Engineer: What surface does the binder cover? The target is an acetophenone carboxylase-like C-terminal domain-containing protein from Pseudomonadota.

Target sequence: MPKGGPDPKAAAVGKQAAFMDGKNVTATVYDRAKLKAGNKVKGPAIVMEMDSTTVILPKHHGVVDKVGCILIYPDGYKAAKSNVKKRK

Starting nanobody: EVQLVESGGGLVQTGGSLRLSCTASGSISSFKGIGWYRQVPGTQYELVAGILRTGVLLYEDSVKGRFTISRDNAKNTLYLQMNSLKPEDTGMYYCAGGRRIYKPSSWGQGTQVTVSS

Modelled complex:
């Protein structure tokens, strides 16, 4: 998988009106074959693959790893895990 | 293999409504994506409206707000409610599904929709 920075713009191929997560959205459509390792795909998004379609919901993002897997995380992942505190 | 059979097409005036039905020989919920596609003269097929297994609904921009896709798993049927029809909606409408919503592998035979001015 070729490396890239976080910007997946080169893989974007269009827009798709969608209803997802209870809302009307305009999703960005990506060609999986043009994604590079390190790209961060913000939802709402649809990723076209040879044998499937991957959806990234609003308030989520996908990070493309070195072997080409898309790891999907909710936005604000680390902030949601912090219960303050405590220290010292 | 799942067979898909469309019905509900016809001739309708501008501003009118039609409801298309698509009955599957197997479970409609087994598709990762299923939807309605249309071919207008001189163009390739385009996705009009789709449902992904996740429950996400997709619409072509020109039909958003006018068309509503739905399904009834108990009746094994996919529907397309088409309101406020325009002459540019005229075309052959196909029910299709598969693992990829943009490249479905199972297709119906189509039903003609004609919108007169």
């Amino acid at each position: 998988m070729p490396k890239g920075g976080p910007d997946p713009k080169a893989a974007a191929v269009g827009k798709q009106a969608a209803f997802m997560d209870g809302k009307n959205v305009t999703a960005t459509v990506y060609d999986r074959a043009k994604l590079k390792a390190g790209n961060k795909v913000k939802g709402p998004a649809i990723v076209m693959e040879m044998d499937s379609t991957t959806v990234i919901l609003p308030k989520h993002h996908g990070v493309v790893d070195k072997v080409g897997c898309i790891l999907i995380y909710p936005d604000g992942y680390k902030a949601a895990k912090s219960n303050v505190k405590k220290r010292k | 293999e799942v067979q898909l059979v469309e019905s509900g097409g016809g001739l309708v005036q501008t501003g009118g409504s039609l409801r298309l039905s698509c009955t599957a020989s197997g479970s409609i919920s087994s598709f990762k994506g299923i939807g309605w596609y249309r071919q207008v003269p001189g163009t390739q097929y385009e996705l009009v409206a789709g449902i992904l297994r996740t429950g996400v609904l997709l619409y072509e921009d020109s039909v958003k707000g006018r068309f509503t896709i739905s399904r009834d798993n108990a009746k094994n049927t996919l529907y397309l409610q088409m309101n406020s029809l325009k002459p540019e909606d005229t075309g052959m409408y196909y029910c299709a599904g598969g693992r990829r919503i943009y490249k479905p592998s199972s297709w119906g035979q189509g039903t003609q929709v004609t919108v007169s001015s």

Analyst: It covers the target's strand from Gln16 to Met20 and the stretch from Met48 to Val55, using CDR2 and CDR3. Numbering is sequential, without antibody conventions. All structures and outcomes here are model predictions, plausible but unverified.

Engineer: Where does the binder's R100F variant stand against the start?

Analyst: Behind it in predicted binding. In CDR3, Arg100 hydrogen-bonds to the target's Met50 backbone and rests against Met50, Asp51 and Ser52. Phenylalanine's ring cannot supply that bond, which may be why the variant has no reliable pose.

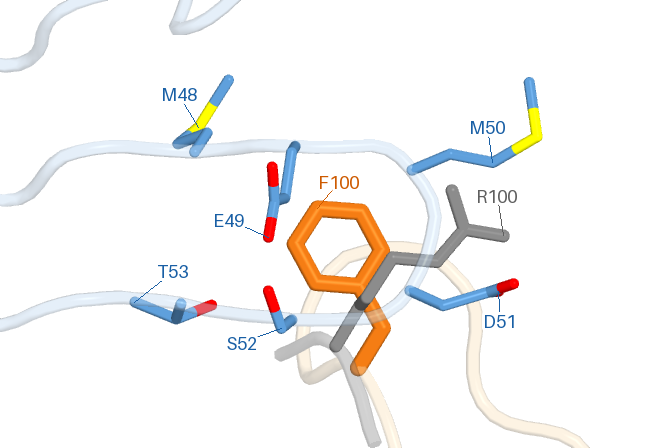
R100F near target Met50, Asp51 and Ser52, with the old side chain gray, the new one orange and target residues blue. These views use one predicted model apiece and draw its polar contacts as dashes; the discussion ignores those that don't recur across predictions.

Engineer: Is binding impaired by L58F?

Analyst: Yes, it is predicted to suffer. Leu58 in CDR2 sits against the target's Gln16 and Ala18. The variant cannot be placed confidently, perhaps because the ring fits poorly there.

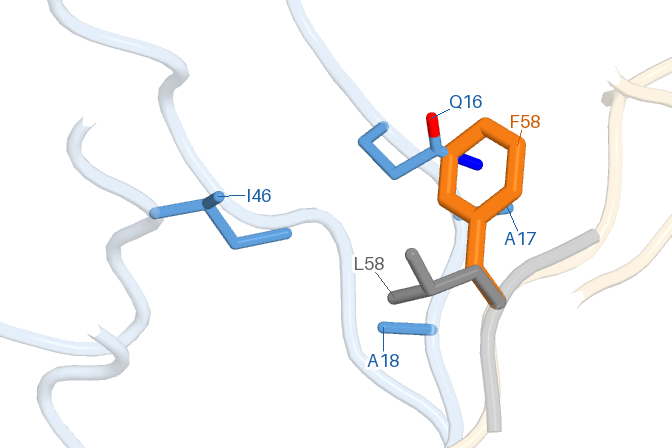
L58F overlaid on the earlier pose, near target Gln16 and Ala18.

Engineer: What affinity change is expected for G55P?

Analyst: A large increase, making this the current lead. Either residue at this CDR2 position only grazes the target's Phe19. Elsewhere, binder Ile101 gains a backbone hydrogen bond to target Thr53, while Arg100 stops leaning on Met50. Direct contact doesn't explain the gain; proline may stiffen the loop in a useful shape.

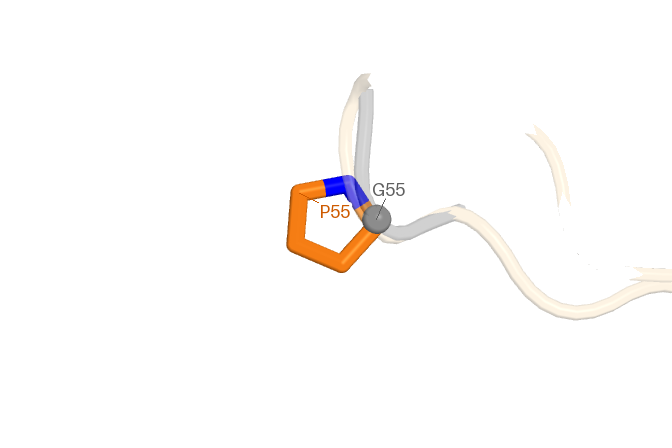
G55P, with no target residue close enough to draw.

Engineer: Is Y102I deleterious on top of that?

Analyst: Yes, strongly so in the prediction. Tyr102 in CDR3 hydrogen-bonds to the target's Gln16 and lies against Met48. Isoleucine has neither the hydroxyl nor the reach, a likely reason that no dependable pose emerges.

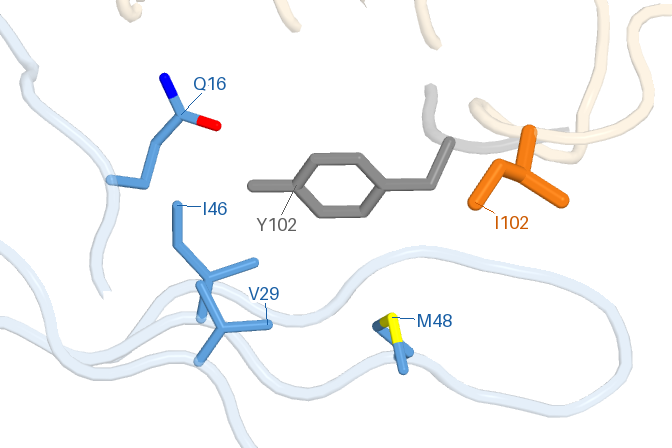
Y102I overlaid on the earlier pose, near target Gln16 and Met48.

Engineer: How does L52R compare with the current lead?

Analyst: Far behind in modelled binding. Leu52 in CDR2 presses against the target's Thr53. Arginine's placement is uncertain, but a long, charged side chain probably suits that spot poorly.

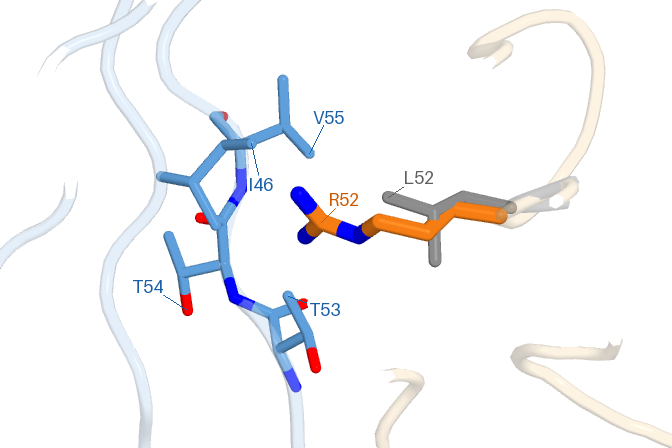
L52R overlaid on the earlier pose, near target Thr53 and Val55.

Engineer: Does I101Q impair binding?

Analyst: Severely, by the prediction, and without a convincing pose. Ile101 in CDR3 bonds to the target's Thr53 through its backbone. Glutamine has the same backbone atoms, so that contact alone doesn't explain the loss.

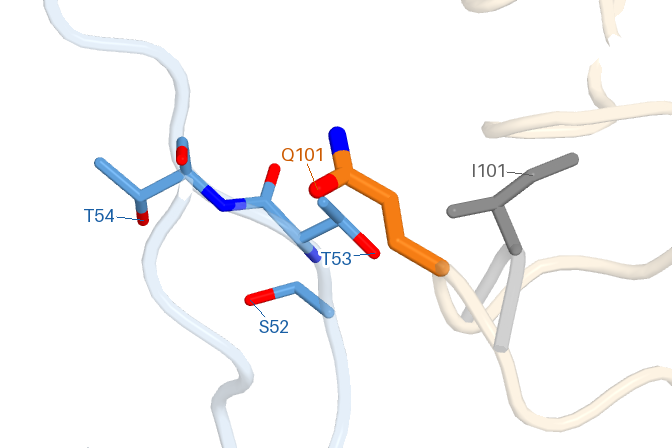
I101Q overlaid on the earlier pose, near target Ser52 and Thr53.

Engineer: What is the expected affinity change for L58F with Pro55 present?

Analyst: A large decrease. In the current lead, Leu58 touches the target's Ile46 as well as Gln16 and Ala18. Phenylalanine again yields no trustworthy pose, suggesting a niche shaped for leucine.

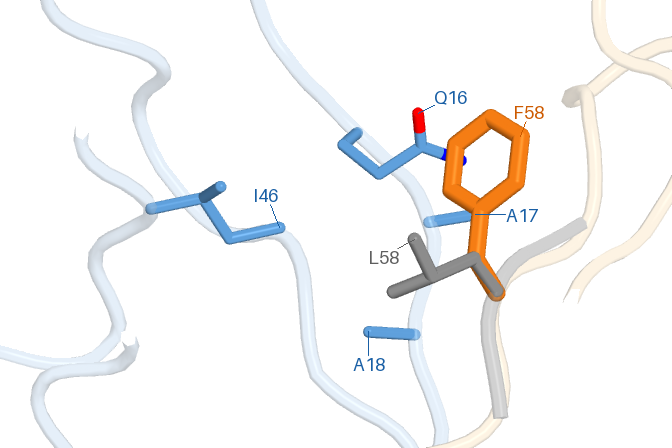
L58F overlaid on the earlier pose, near target Gln16, Ala18 and Ile46.

Engineer: Is the binder's L57S deleterious?

Analyst: Yes, it is predicted to be. Leu57 in CDR2 pairs backbones with the target's Phe19 and also nestles against it. Serine keeps the hydrogen bond but loses the packing, the likely cost. Elsewhere, binder Lys64 leaves target Asn24, and Arg100 regains its packing with Met50.

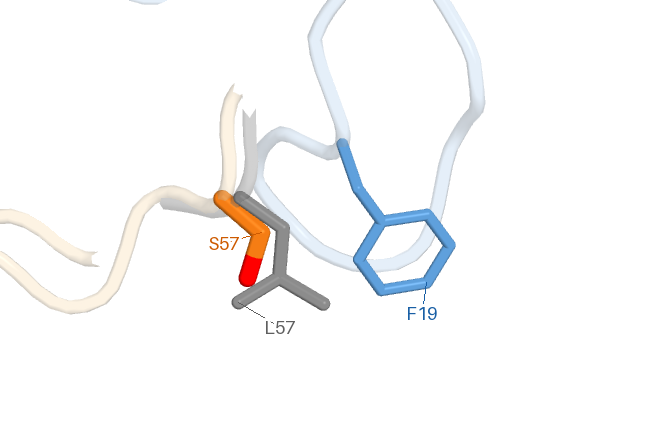
L57S beside target Phe19.

Engineer: Where does L57V stand?

Analyst: Far behind the current lead in predicted binding. Valine also keeps the backbone bond and loses the Phe19 packing, with Arg100 again settling against Met50. Hydrophobicity without reach seems insufficient, though the contacts don't explain why the drop exceeds serine's.

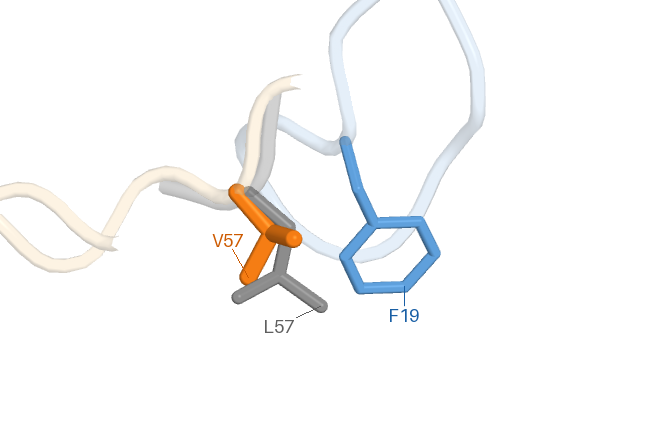
L57V beside target Phe19.

Engineer: Does binding suffer with R99L?

Analyst: Yes, the model expects it to. Arg99 in CDR3 forms a salt bridge with the target's Asp51 in the starting design, but only brushes Asp51, Ser52 and Thr53 in the current lead. Leucine adds packing against Asp51, and Arg100 against Met50. A positive charge near that acid may be worth more than either.

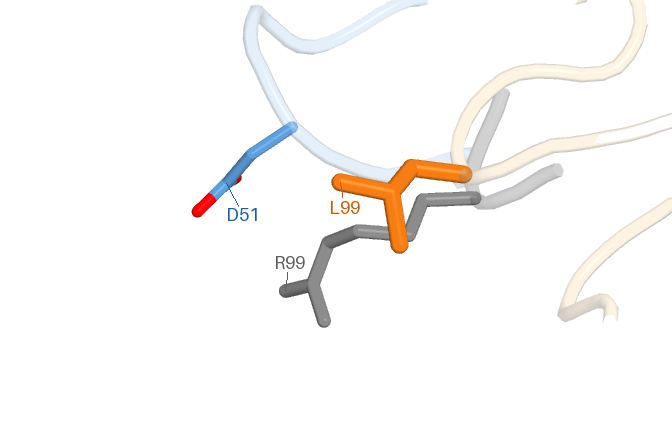
R99L beside target Asp51.

Engineer: What should V56D do to affinity?

Analyst: A large decrease is predicted. Val56 in CDR2 rests on the target's Met20. The variant has no credible pose, plausibly because burying a charge against methionine is costly.

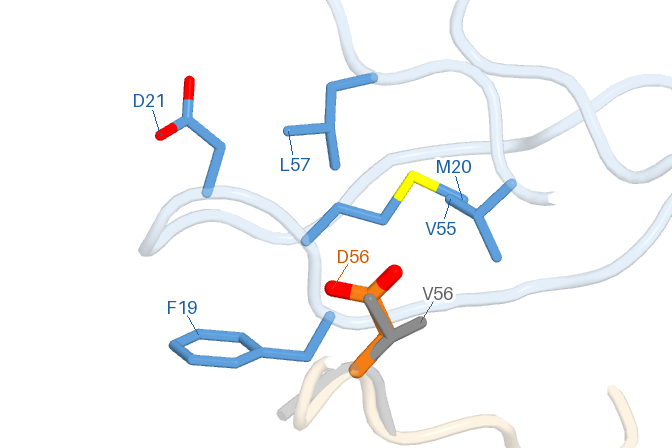
V56D overlaid on the earlier pose, near target Met20, Asp21 and Val55.

Engineer: Is L58W harmful to binding?

Analyst: Very, according to the model, which cannot settle on a pose. Tryptophan is bulkier still than phenylalanine and probably crowds leucine's space among the target's Gln16, Ala18 and Ile46.

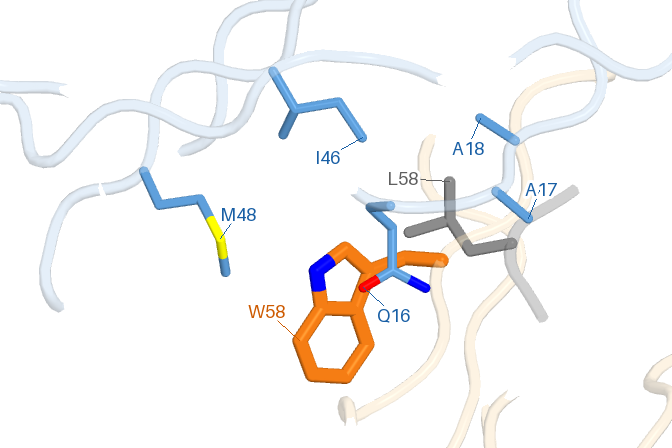
L58W near target Gln16, Ala18, Ile46 and Met48.

Engineer: Where does Y59S stand relative to the current lead?

Analyst: About level in predicted binding. Tyr59 in CDR2 uses its backbone to hydrogen-bond to the target's Gln16 and pair with Ala17, and serine does the same. The ring appears dispensable, as does the contact between binder Lys64 and target Asn24, which disappears.

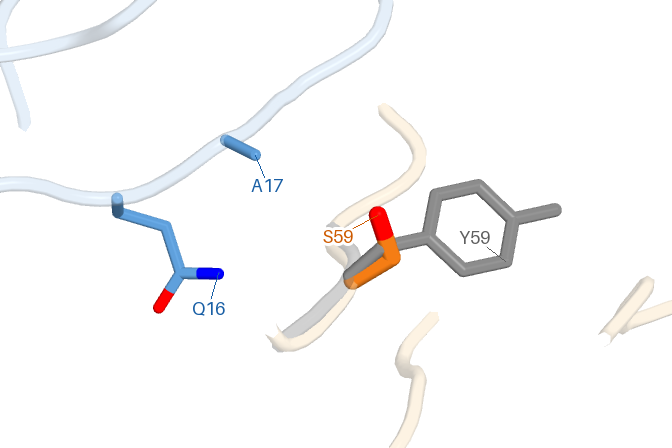
Y59S beside target Gln16 and Ala17.

Engineer: Is binding impaired by Y59F?

Analyst: Not at all; it is predicted to be enhanced, and this becomes the current lead. Removing the hydroxyl leaves the backbone bonds to the target's Gln16 and Ala17 intact. The contacts are unchanged, so they don't explain the gain.

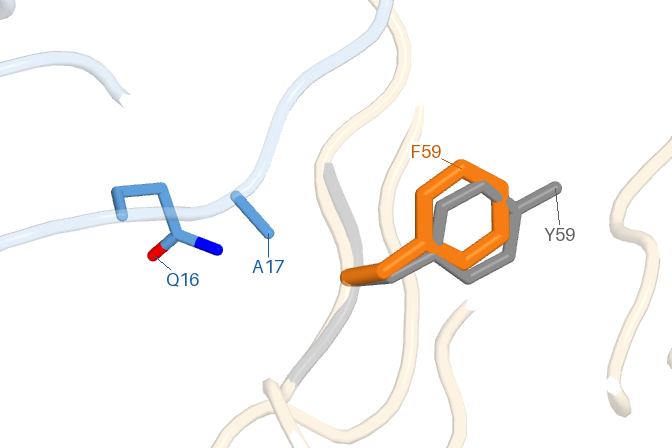
Y59F beside target Gln16 and Ala17.

Engineer: What affinity change is expected for I101M?

Analyst: A large decrease, although the backbone bond to the target's Thr53 survives and Arg100 regains its packing with Met50. Methionine, like glutamine, is unbranched near the backbone, so isoleucine's branched shape may help brace CDR3.

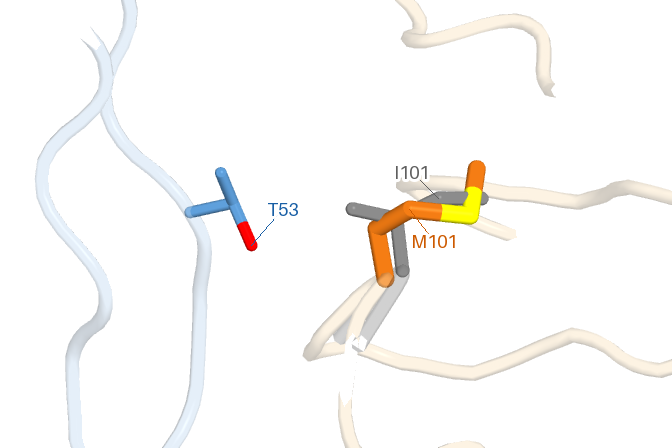
I101M beside target Thr53.

Engineer: Is L57Y deleterious?

Analyst: No, it is predicted to be roughly neutral, so the current lead stays. Tyrosine keeps both the backbone bond and the packing with the target's Phe19. That supports the idea that serine and valine are too short.

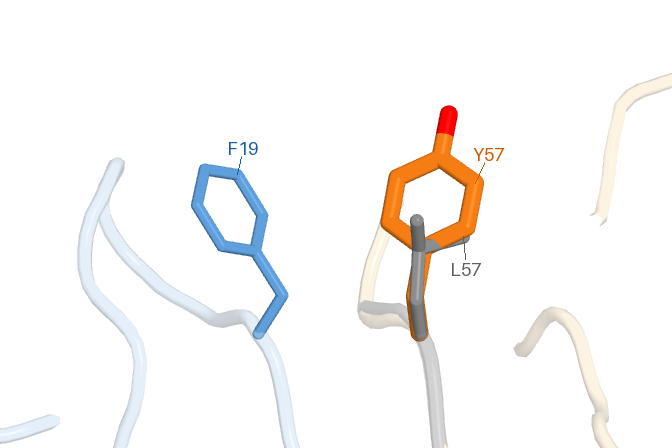
L57Y beside target Phe19.

Engineer: How does L58H compare?

Analyst: Far behind in computed binding, with its placement unresolved. Histidine puts a polar ring where leucine meets the target's Gln16, Ala18 and Ile46. With phenylalanine and tryptophan, it suggests that flat rings fit badly here, whatever their size.

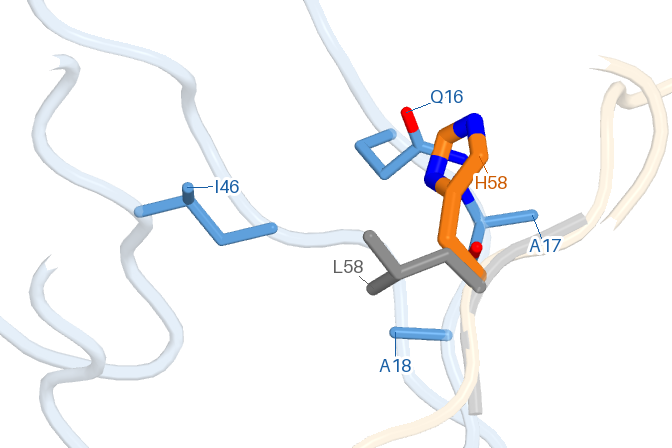
L58H overlaid on the earlier pose, near target Gln16, Ala18 and Ile46.

Engineer: Which design is best overall?

Analyst: G55P+Y59F, predicted to bind far better than the start, with moderate confidence in its interface.

Final sequence: EVQLVESGGGLVQTGGSLRLSCTASGSISSFKGIGWYRQVPGTQYELVAGILRTPVLLFEDSVKGRFTISRDNAKNTLYLQMNSLKPEDTGMYYCAGGRRIYKPSSWGQGTQVTVSS

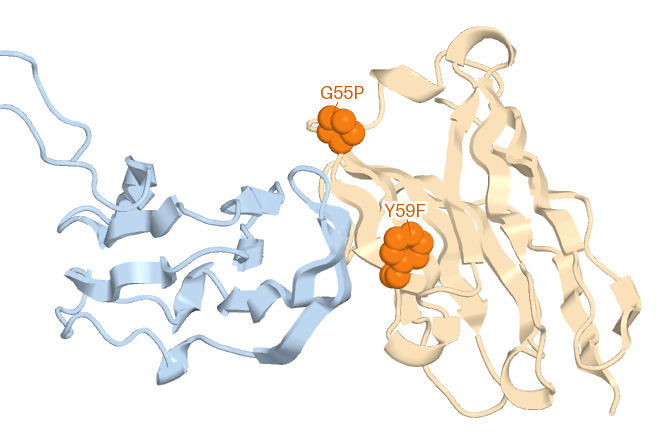
The whole final complex, target pale blue and binder pale orange, with the G55P+Y59F side chains as orange spheres.

Engineer: So what does this target want from a binder?

Analyst: The predictions favor a CDR2 that pairs its backbone with the target's Ala17 and Phe19, backed by hydrophobic packing. On the binder, that means Leu52 against target Thr53, Val56 against Met20, leucine or tyrosine at 57 against Phe19, and Leu58 among Gln16, Ala18 and Ile46. Proline at 55 and phenylalanine at 59 are favored without adding contacts of their own.

In CDR3, they favor Arg99 and Arg100, which in the final design hydrogen-bond to the target's Asp51 and Met50 backbones respectively. They also favor branched Ile101 beside target Thr53, and Tyr102 bonding to Gln16 while touching Val29 and Met48.

They argue against arginine at binder position 52, aspartate at 56, short side chains at 57, rings at 58, hydrophobic replacements for Arg99 or Arg100, unbranched residues at 101 and isoleucine at 102.